Side-chain preferences of a minibinder against ribosomal protein uL18

The target is bacterial uL18, a protein of the large ribosomal subunit that binds 5S rRNA. The site is a face of its beta sheet, together with the loops and helices around it.

Target sequence: MSKKNGNELRKRRHQRLRQKVKGTAERPRLHVARTLRHIHVQVIDDVNGKTLVAASTLQSEIAGQIEGGKGSVEAAKIVGANIAAKAKAAGIEAVVFDRNGVQYHGAVKEFAEAAREAGLQF

Starting binder, 72 residues: MEALFAELRRELSPGAVAEVRRFYEEYMRERAEDERHGRGPGGTPMTEAELKNFLRTMAEQRTRAEEAARRQ

Structure prediction before any mutation:
């Protein structure tokens, strides 16, 4: 059980850390929820229980910019730039990234990189 | 969820509320489809609290955008 248990404990520890990610009004939580077809993101103040800004590939303003699938890498880049712009307009410069248990690759990685390129710090 | 939409209708534009209701219906349909196929993108779905806050914020953003457009 030693080697197999070690990998499972490490995985569960990473999940707990992500689940324990909390945002404040000063450094809110950037939360990503994915479905097979769409990417939904919000910037959350966990202290006050409020979402400060939100974006989704289902929104017409974003969907019209996407030529590929709305859960694709291209979609992730567009949503990333969009949420970063909304956050900055709301006075939010820095966030804590919450991958919602999703591995840091593919669309989630591209989303995060686009948000950083647009100036959101995390 | 009907209580949330009733609250939003009292506070925000009818068009914004209608749009987020359509969003909610599509999101729930998509989640059910993903579950039936046993395929998801990984991670956990939005909690009920997260979904409610998400819908409220989208409706607020749409309402503010509509107000800004009328000033032009």
């Amino acid at each position: 059980m030693s080697k197999k248990n070690g990998n499972e404990l490490r995985k569960r520890r990473h999940q707990r850390l992500r689940q324990k990610v909390k945002g404040t009004a000063e450094r809110p939580r950037l939360h990503v929820a994915r479905t097979l077809r769409h990417i939904h993101v919000q910037v959350i103040d966990d202290v006050n229980g409020k979402t400060l800004v939100a974006a989704s590939t289902l929104q017409s303003e974003i969907a019209g910019q996407i030529e590929g699938g709305k859960g694709s890498v291209e979609a992730a880049k567009i949503v990333g730039a969009n949420i970063a712009a909304k956050a900055k307009a709301a006075g939010i410069e820095a966030v804590v990234f919450d991958r919602n248990g999703v591995q840091y690759h593919g669309a989630v990685k591209e989303f995060a990189e686009a948000a950083r390129e647009a100036g959101l710090q995390f | 969820m009907e209580a949330l939409f009733a609250e939003l209708r009292r506070e925000l534009s009818p068009g914004a509320v209608a749009e987020v209701r359509r969003f909610y219906e599509e999101y729930m349909r998509e989640r059910a489809e993903d579950e039936r196929h046993g395929r998801g993108p990984g991670g956990t779905p939005m909690t009920e609290a997260e979904l409610k806050n998400f819908l409220r914020t989208m409706a607020e953003q749409r309402t503010r955008a509509e107000e800004a457009a009328r000033r032009q």

The binder's second helix lies against target T35, H40 and L58, its third helix follows the strand around target T51 and A54, and the loop between them reaches target A33, R34 and N100. All structures and outcomes here are computed, and none was measured in an experiment.

1. E26T replaces a second-helix glutamate that rests on target L58. All told, the E26T variant is predicted to bind more strongly than the start. Threonine keeps the L58 contact, while binder E50 gains a salt bridge to target R18 and binder T44 loses a backbone hydrogen bond to target N100. A compact, uncharged residue probably suits the leucine better. E26T is carried forward.

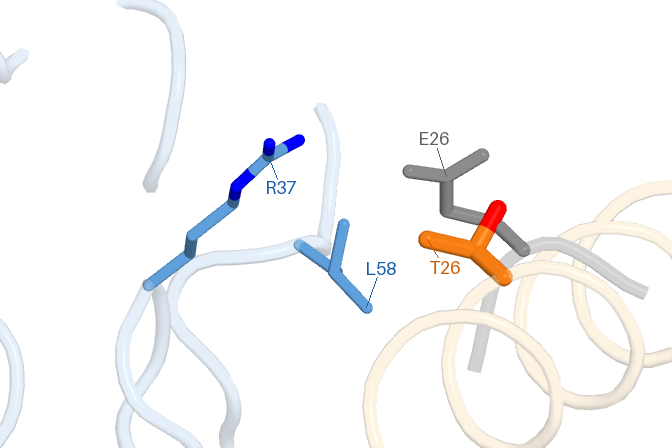
E26T beside target R37 and L58, with the old side chain gray, the new one orange and target residues blue. Only one of the repeated predictions is pictured each time, with dashes for its possible hydrogen bonds; the text follows the consensus of the predictions, so the two can differ.

2. M46I replaces a loop methionine lying against target A33 and H40. The modelled outcome is a less stable complex. Isoleucine only grazes target H31 and A33, and binder Y27 and E30 lose their hold on target T35. The branched side chain may lack methionine's reach and flexibility.

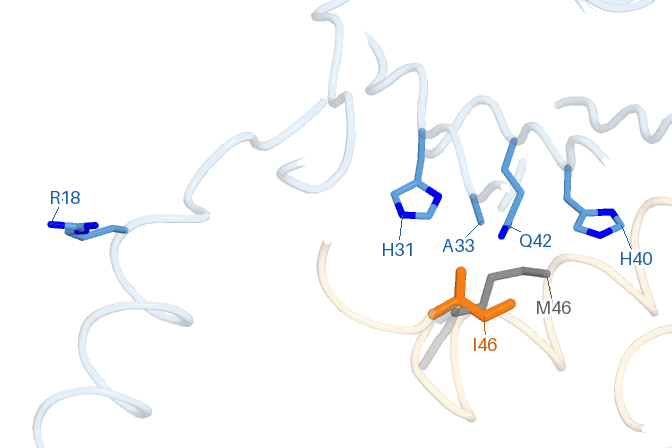
M46I with target R18, H31, A33, H40 and Q42.

3. F23I and E50V come together. Binder F23 touches target H40, S56 and L58, while E50, in the third helix, pairs with target R18 and R29 and has a backbone hydrogen bond to Q42. Predicted binding is up sharply against the running best. I23 sits on target L58 and Q59, V50 brushes target Q42 and I44, and binder E19 and M58 gain contacts with target S60 and A54, respectively. Less bulk may let the helices settle, though this design alone cannot divide the credit. Both replacements are kept.

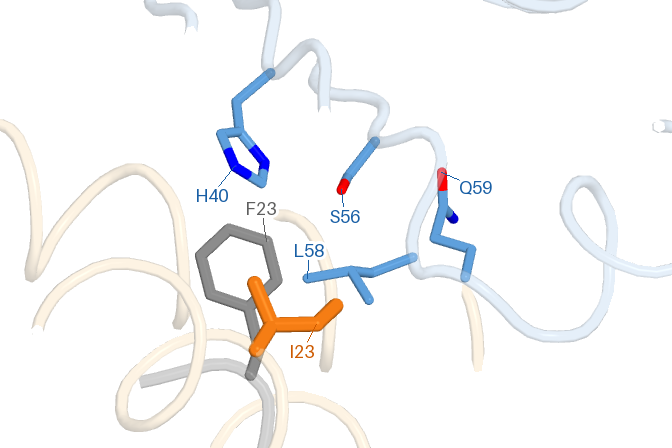
F23I with target H40, S56, L58 and Q59.

4. L4F changes a first-helix residue with no lasting target contact, and T44S changes a loop residue that here only skims target R18 and N100. Overall, the variant is expected to bind about as before, and neither replacement is kept. F4 stays off the target, and S44 makes backbone hydrogen bonds with target N100 that bring no evident net benefit.

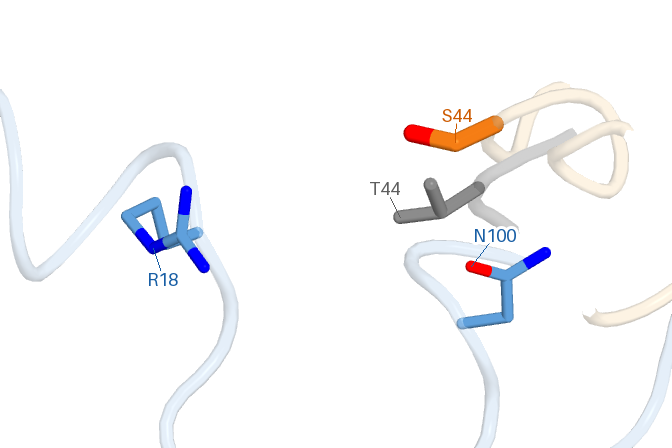
T44S with target R18 and N100.

5. N53F replaces a third-helix asparagine that hydrogen-bonds to the backbone of target G49. It leaves the modelled complex about as stable and is set aside. The ring lies on target G49 and K50, so added packing may offset the lost bond.

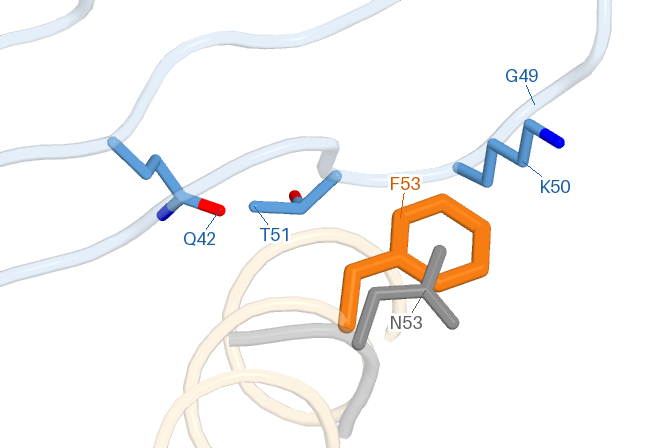
N53F with target Q42, G49, K50 and T51.

6. V50E restores glutamate where valine lightly touches target Q42 and I44. Computed binding is flat against the running best, and valine stays. The glutamate pairs with target R29 but also approaches target D46, so attraction and repulsion may cancel. This points to F23I as the main source of the gain in design 3.

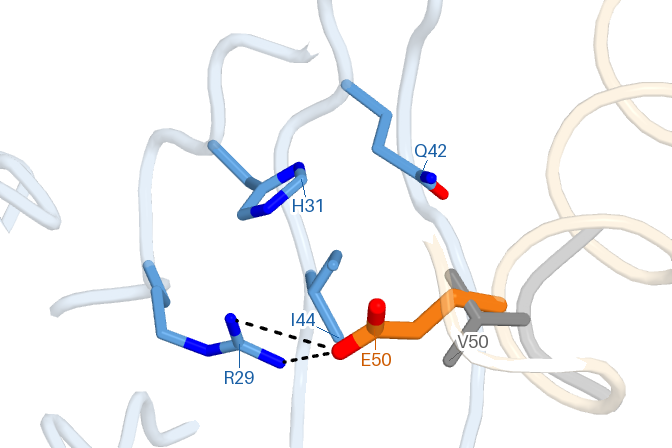
V50E with target R29, H31, Q42 and I44.

7. G40D replaces a loop glycine that has no persistent target contact. The variant is predicted to bind more strongly. The aspartate forms a salt bridge with target R10, and the backbones of binder P41 and T44 gain hydrogen bonds to target R34 and V32, respectively. The charge pair plausibly anchors the loop along the target strand. G40D joins the running best.

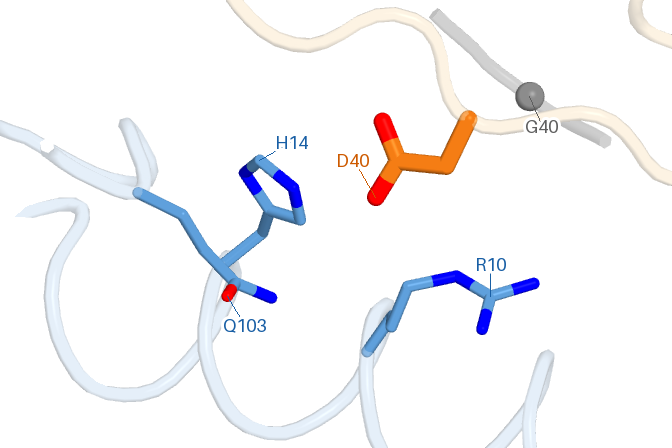
G40D with target R10, H14 and Q103.

8. F54W enlarges a third-helix ring seated on target H40, Q42 and A54. The predicted stability of the complex is essentially unchanged, so phenylalanine stays. Tryptophan contacts target H40, Q42 and S56 and hydrogen-bonds to the backbone of target V41 and A55. The sheet seems to accommodate a larger ring without rewarding it.

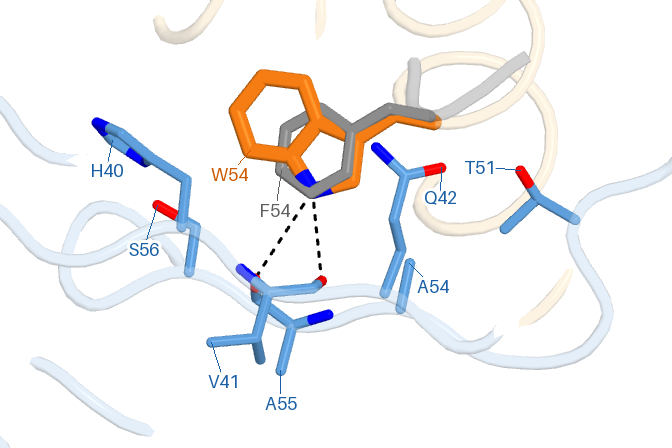
F54W with target H40, V41, Q42, A54, A55 and S56.

9. T26L replaces the threonine resting on target L58. Predicted binding is down against the running best. Leucine still meets L58, but the binder loop loses hydrogen bonds to target V32, R34 and N100. Since glutamate also does worse than threonine here, compactness may matter more than hydrophobicity.

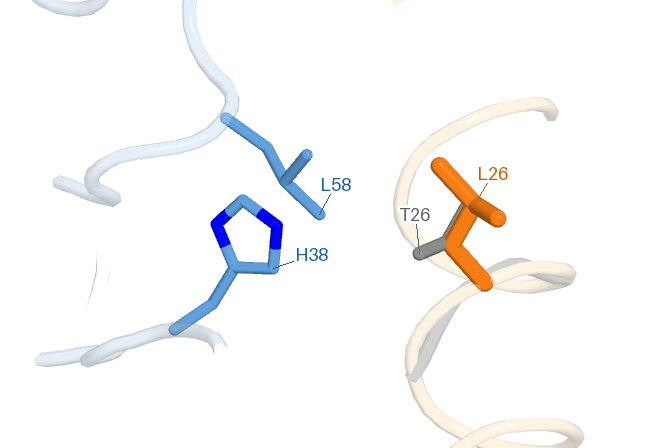
T26L with target H38 and L58.

10. I23T and T26Q alter two binder residues that lean on target L58. Taken together, they give weaker predicted binding. Both new side chains still reach L58, but binder M58 leaves target A54 and binder T44 loses its bond to target N100. A more polar pair may cover the leucine less well, although the individual effects are unresolved.

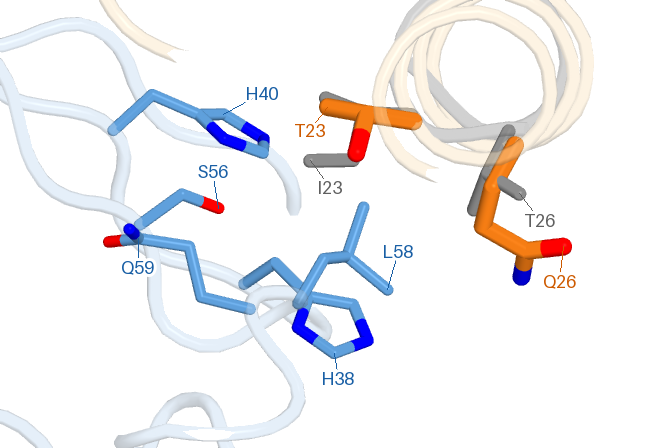
I23T and T26Q with target H38, H40, S56, L58 and Q59.

11. E30L replaces a second-helix glutamate that hydrogen-bonds to target T35 and lies against both T35 and R37. The replacement destabilizes the modelled complex. Leucine retains only the packing on T35, and the binder loop's bonds to target V32, R34 and N100 are lost. This polar, positively charged patch probably favors a carboxylate.

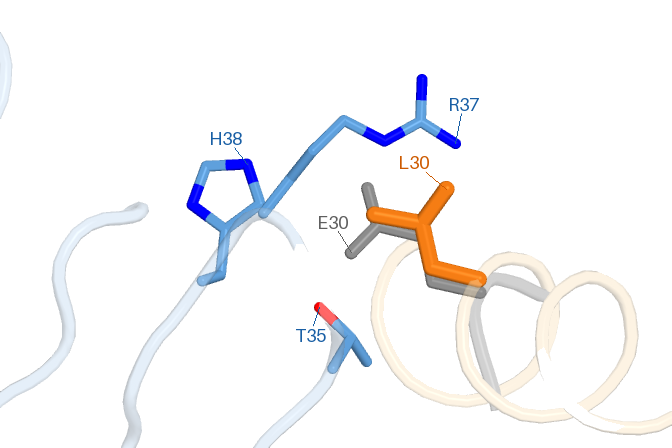
E30L with target T35, R37 and H38.

12. R31H and P41S change a second-helix arginine touching target T35 and a loop proline that sits on target R34 and T35, its backbone bonded to R34. Computed binding falls below the running best. Both new residues make only glancing contact, and binder T44 loses its backbone pairing with target V32. Looser packing around target T35 is a likely cause, but either replacement could be responsible.

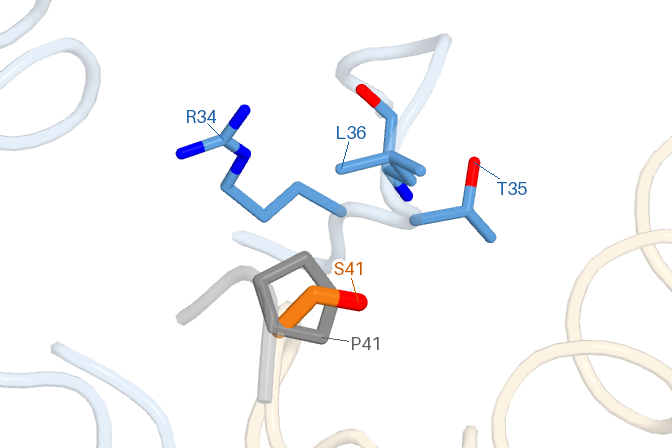
P41S with target R34, T35 and L36.

13. T44V and M46H both alter the loop, where T44 hydrogen-bonds with target H31, V32 and N100, and M46 covers target A33 and H40. All told, the variant is predicted to bind far more weakly. V44 now touches target H40, H46 has no stable contact, and binder P41 loses its bond to target R34. Removing the hydroxyl and the flexible nonpolar side chain together appears to unseat the loop.

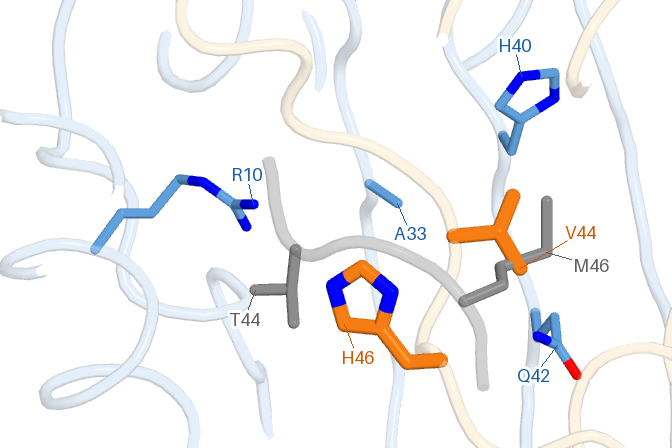
T44V and M46H, with the old binder laid onto the new pose, near target R10, A33, H40 and Q42.

14. P41V replaces the loop proline on target R34 and T35. It leaves computed stability about the same and is not kept. Valine preserves those contacts, including the backbone bond, and also reaches target L36. Nonpolar bulk therefore seems sufficient without the proline ring.

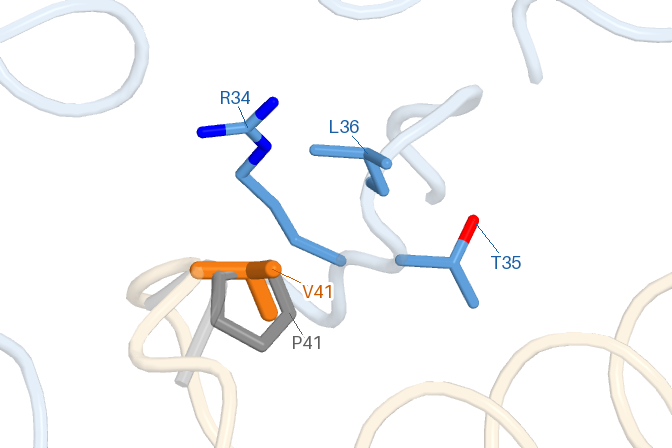
P41V with target R34, T35 and L36.

15. F54Y adds a hydroxyl to the ring on target H40, Q42 and A54. Predicted binding is level with the running best, which keeps phenylalanine. Tyrosine holds the same contacts and hydrogen-bonds to H40, while binder T57 slips off target A54. As with tryptophan, the aromatic surface seems to count for more than an added bond.

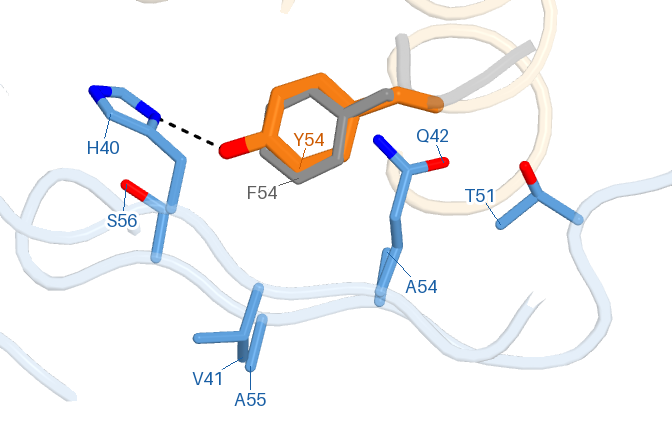
F54Y with target H40, Q42, A54 and their neighbors.

16. V50E and F54V replace the valine near target Q42 and I44 and the ring on target H40, Q42 and A54. This variant is expected to bind more weakly. E50 makes only a backbone bond to target Q42, V54 touches Q42 alone, and binder E30 loses target T35. Because V50E was neutral in design 6, loss of the ring is the likelier cause, though that comparison predates G40D.

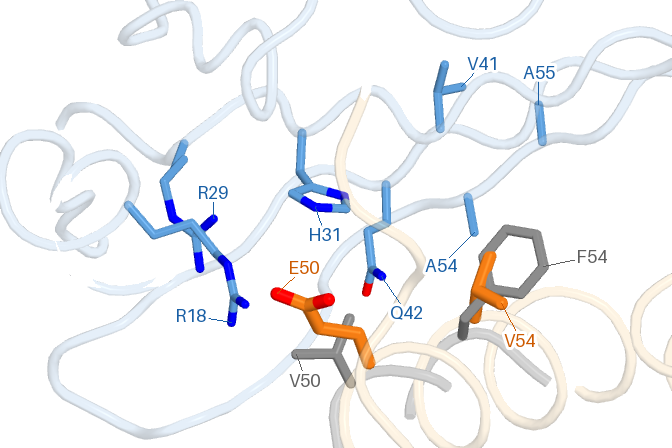
F54V and V50E with target R18, R29, H31, Q42 and A54.

17. G38Q replaces a loop glycine with no regular target contact. The computed outcome is a destabilized complex. Glutamine finds no partner either, and the loop's bonds to target V32, R34 and N100 disappear. Direct contacts at this position do not explain the result, but glycine may permit a turn the loop needs.

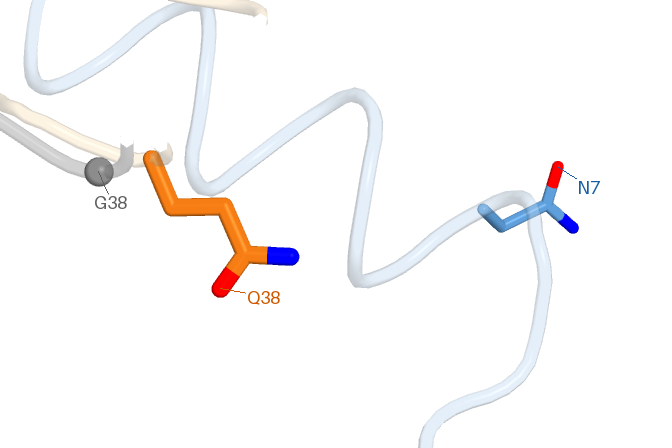
G38Q with target N7.

18. E30R and E33Q remove two second-helix acids: E30 engages target T35 and R37, while E33 has no consistent partner. Modelled binding is down against the running best. R30 loses the hydrogen bond to T35 and places a positive charge beside R37, Q33 remains free, and the same loop bonds are lost. Repulsion probably contributes, consistent with the preference for glutamate in design 11, but a role for E33Q cannot be excluded.

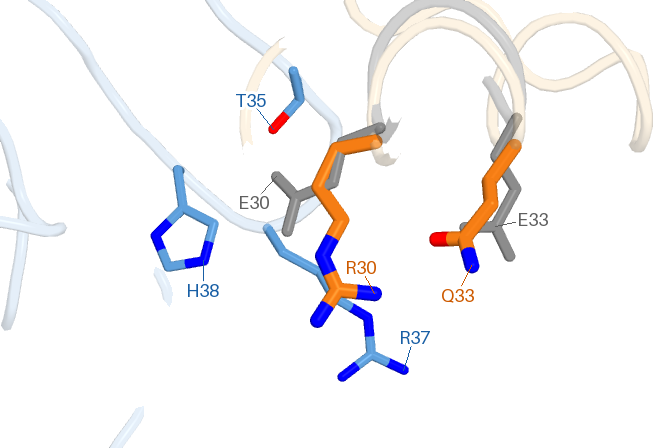
E30R and E33Q with target T35, R37 and H38.

19. V50R replaces the valine that grazes target Q42 and I44. On balance, the variant is predicted to bind more weakly. Arginine contacts both and pairs with target D46, but it also comes near target R29, and the binder loop again loses its bonds to target V32, R34 and N100. Since valine and glutamate fare alike, a long, positive side chain near R29 is the probable difficulty.

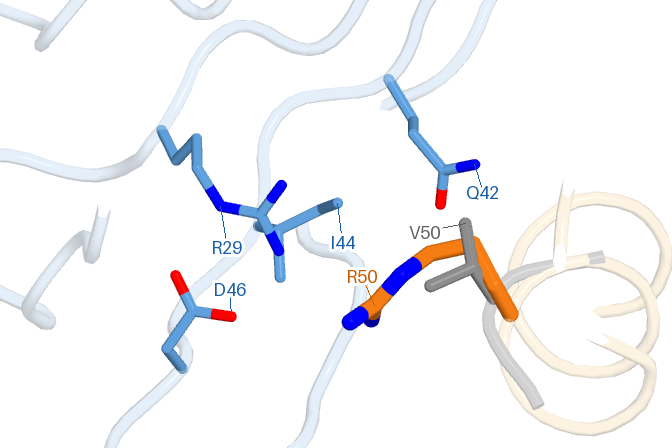
V50R with target R29, Q42, I44 and D46.

The best design overall is design 7, which carries F23I, T at position 26 from E26T, G40D and E50V. It is predicted to bind far more strongly than the start, and its interface is modelled with confidence.

Final sequence: MEALFAELRRELSPGAVAEVRRIYETYMRERAEDERHGRDPGGTPMTEAVLKNFLRTMAEQRTRAEEAARRQ

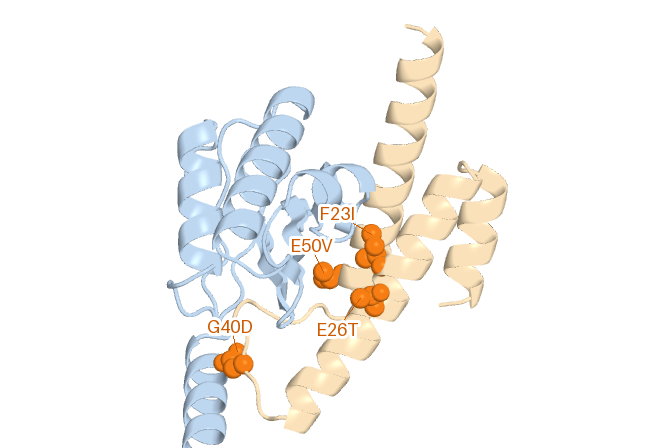
The whole final complex, with the target pale blue, the binder pale orange and side chains that differ from the start as orange spheres.

On the binder's second helix, the predictions favor compact, branched residues over target L58: isoleucine at 23 and threonine at 26, where longer side chains fare worse. They also favor glutamate at 30, beside target T35 and R37, over a nonpolar or positive residue. On the third helix, they favor an aromatic ring at 54 over target H40 and Q42, with phenylalanine, tyrosine and tryptophan about equal. Position 50 accepts valine or glutamate but disfavors arginine, and 53 accepts asparagine or phenylalanine. Binder Y27, T57, M58 and Q61 also line the interface, but their preferences are untested.

In the binder loop, the predictions favor glycine at 38, aspartate at 40 to pair with target R10, proline or valine at 41, and methionine at 46. Position 44 probably wants a small hydroxyl residue, although it was varied only alongside other positions. Many designs with weaker predicted binding lose the loop's hydrogen bonds to target V32, R34 and N100, even when the replacement lies elsewhere, so the predictions argue against changes that disturb this loop's seating.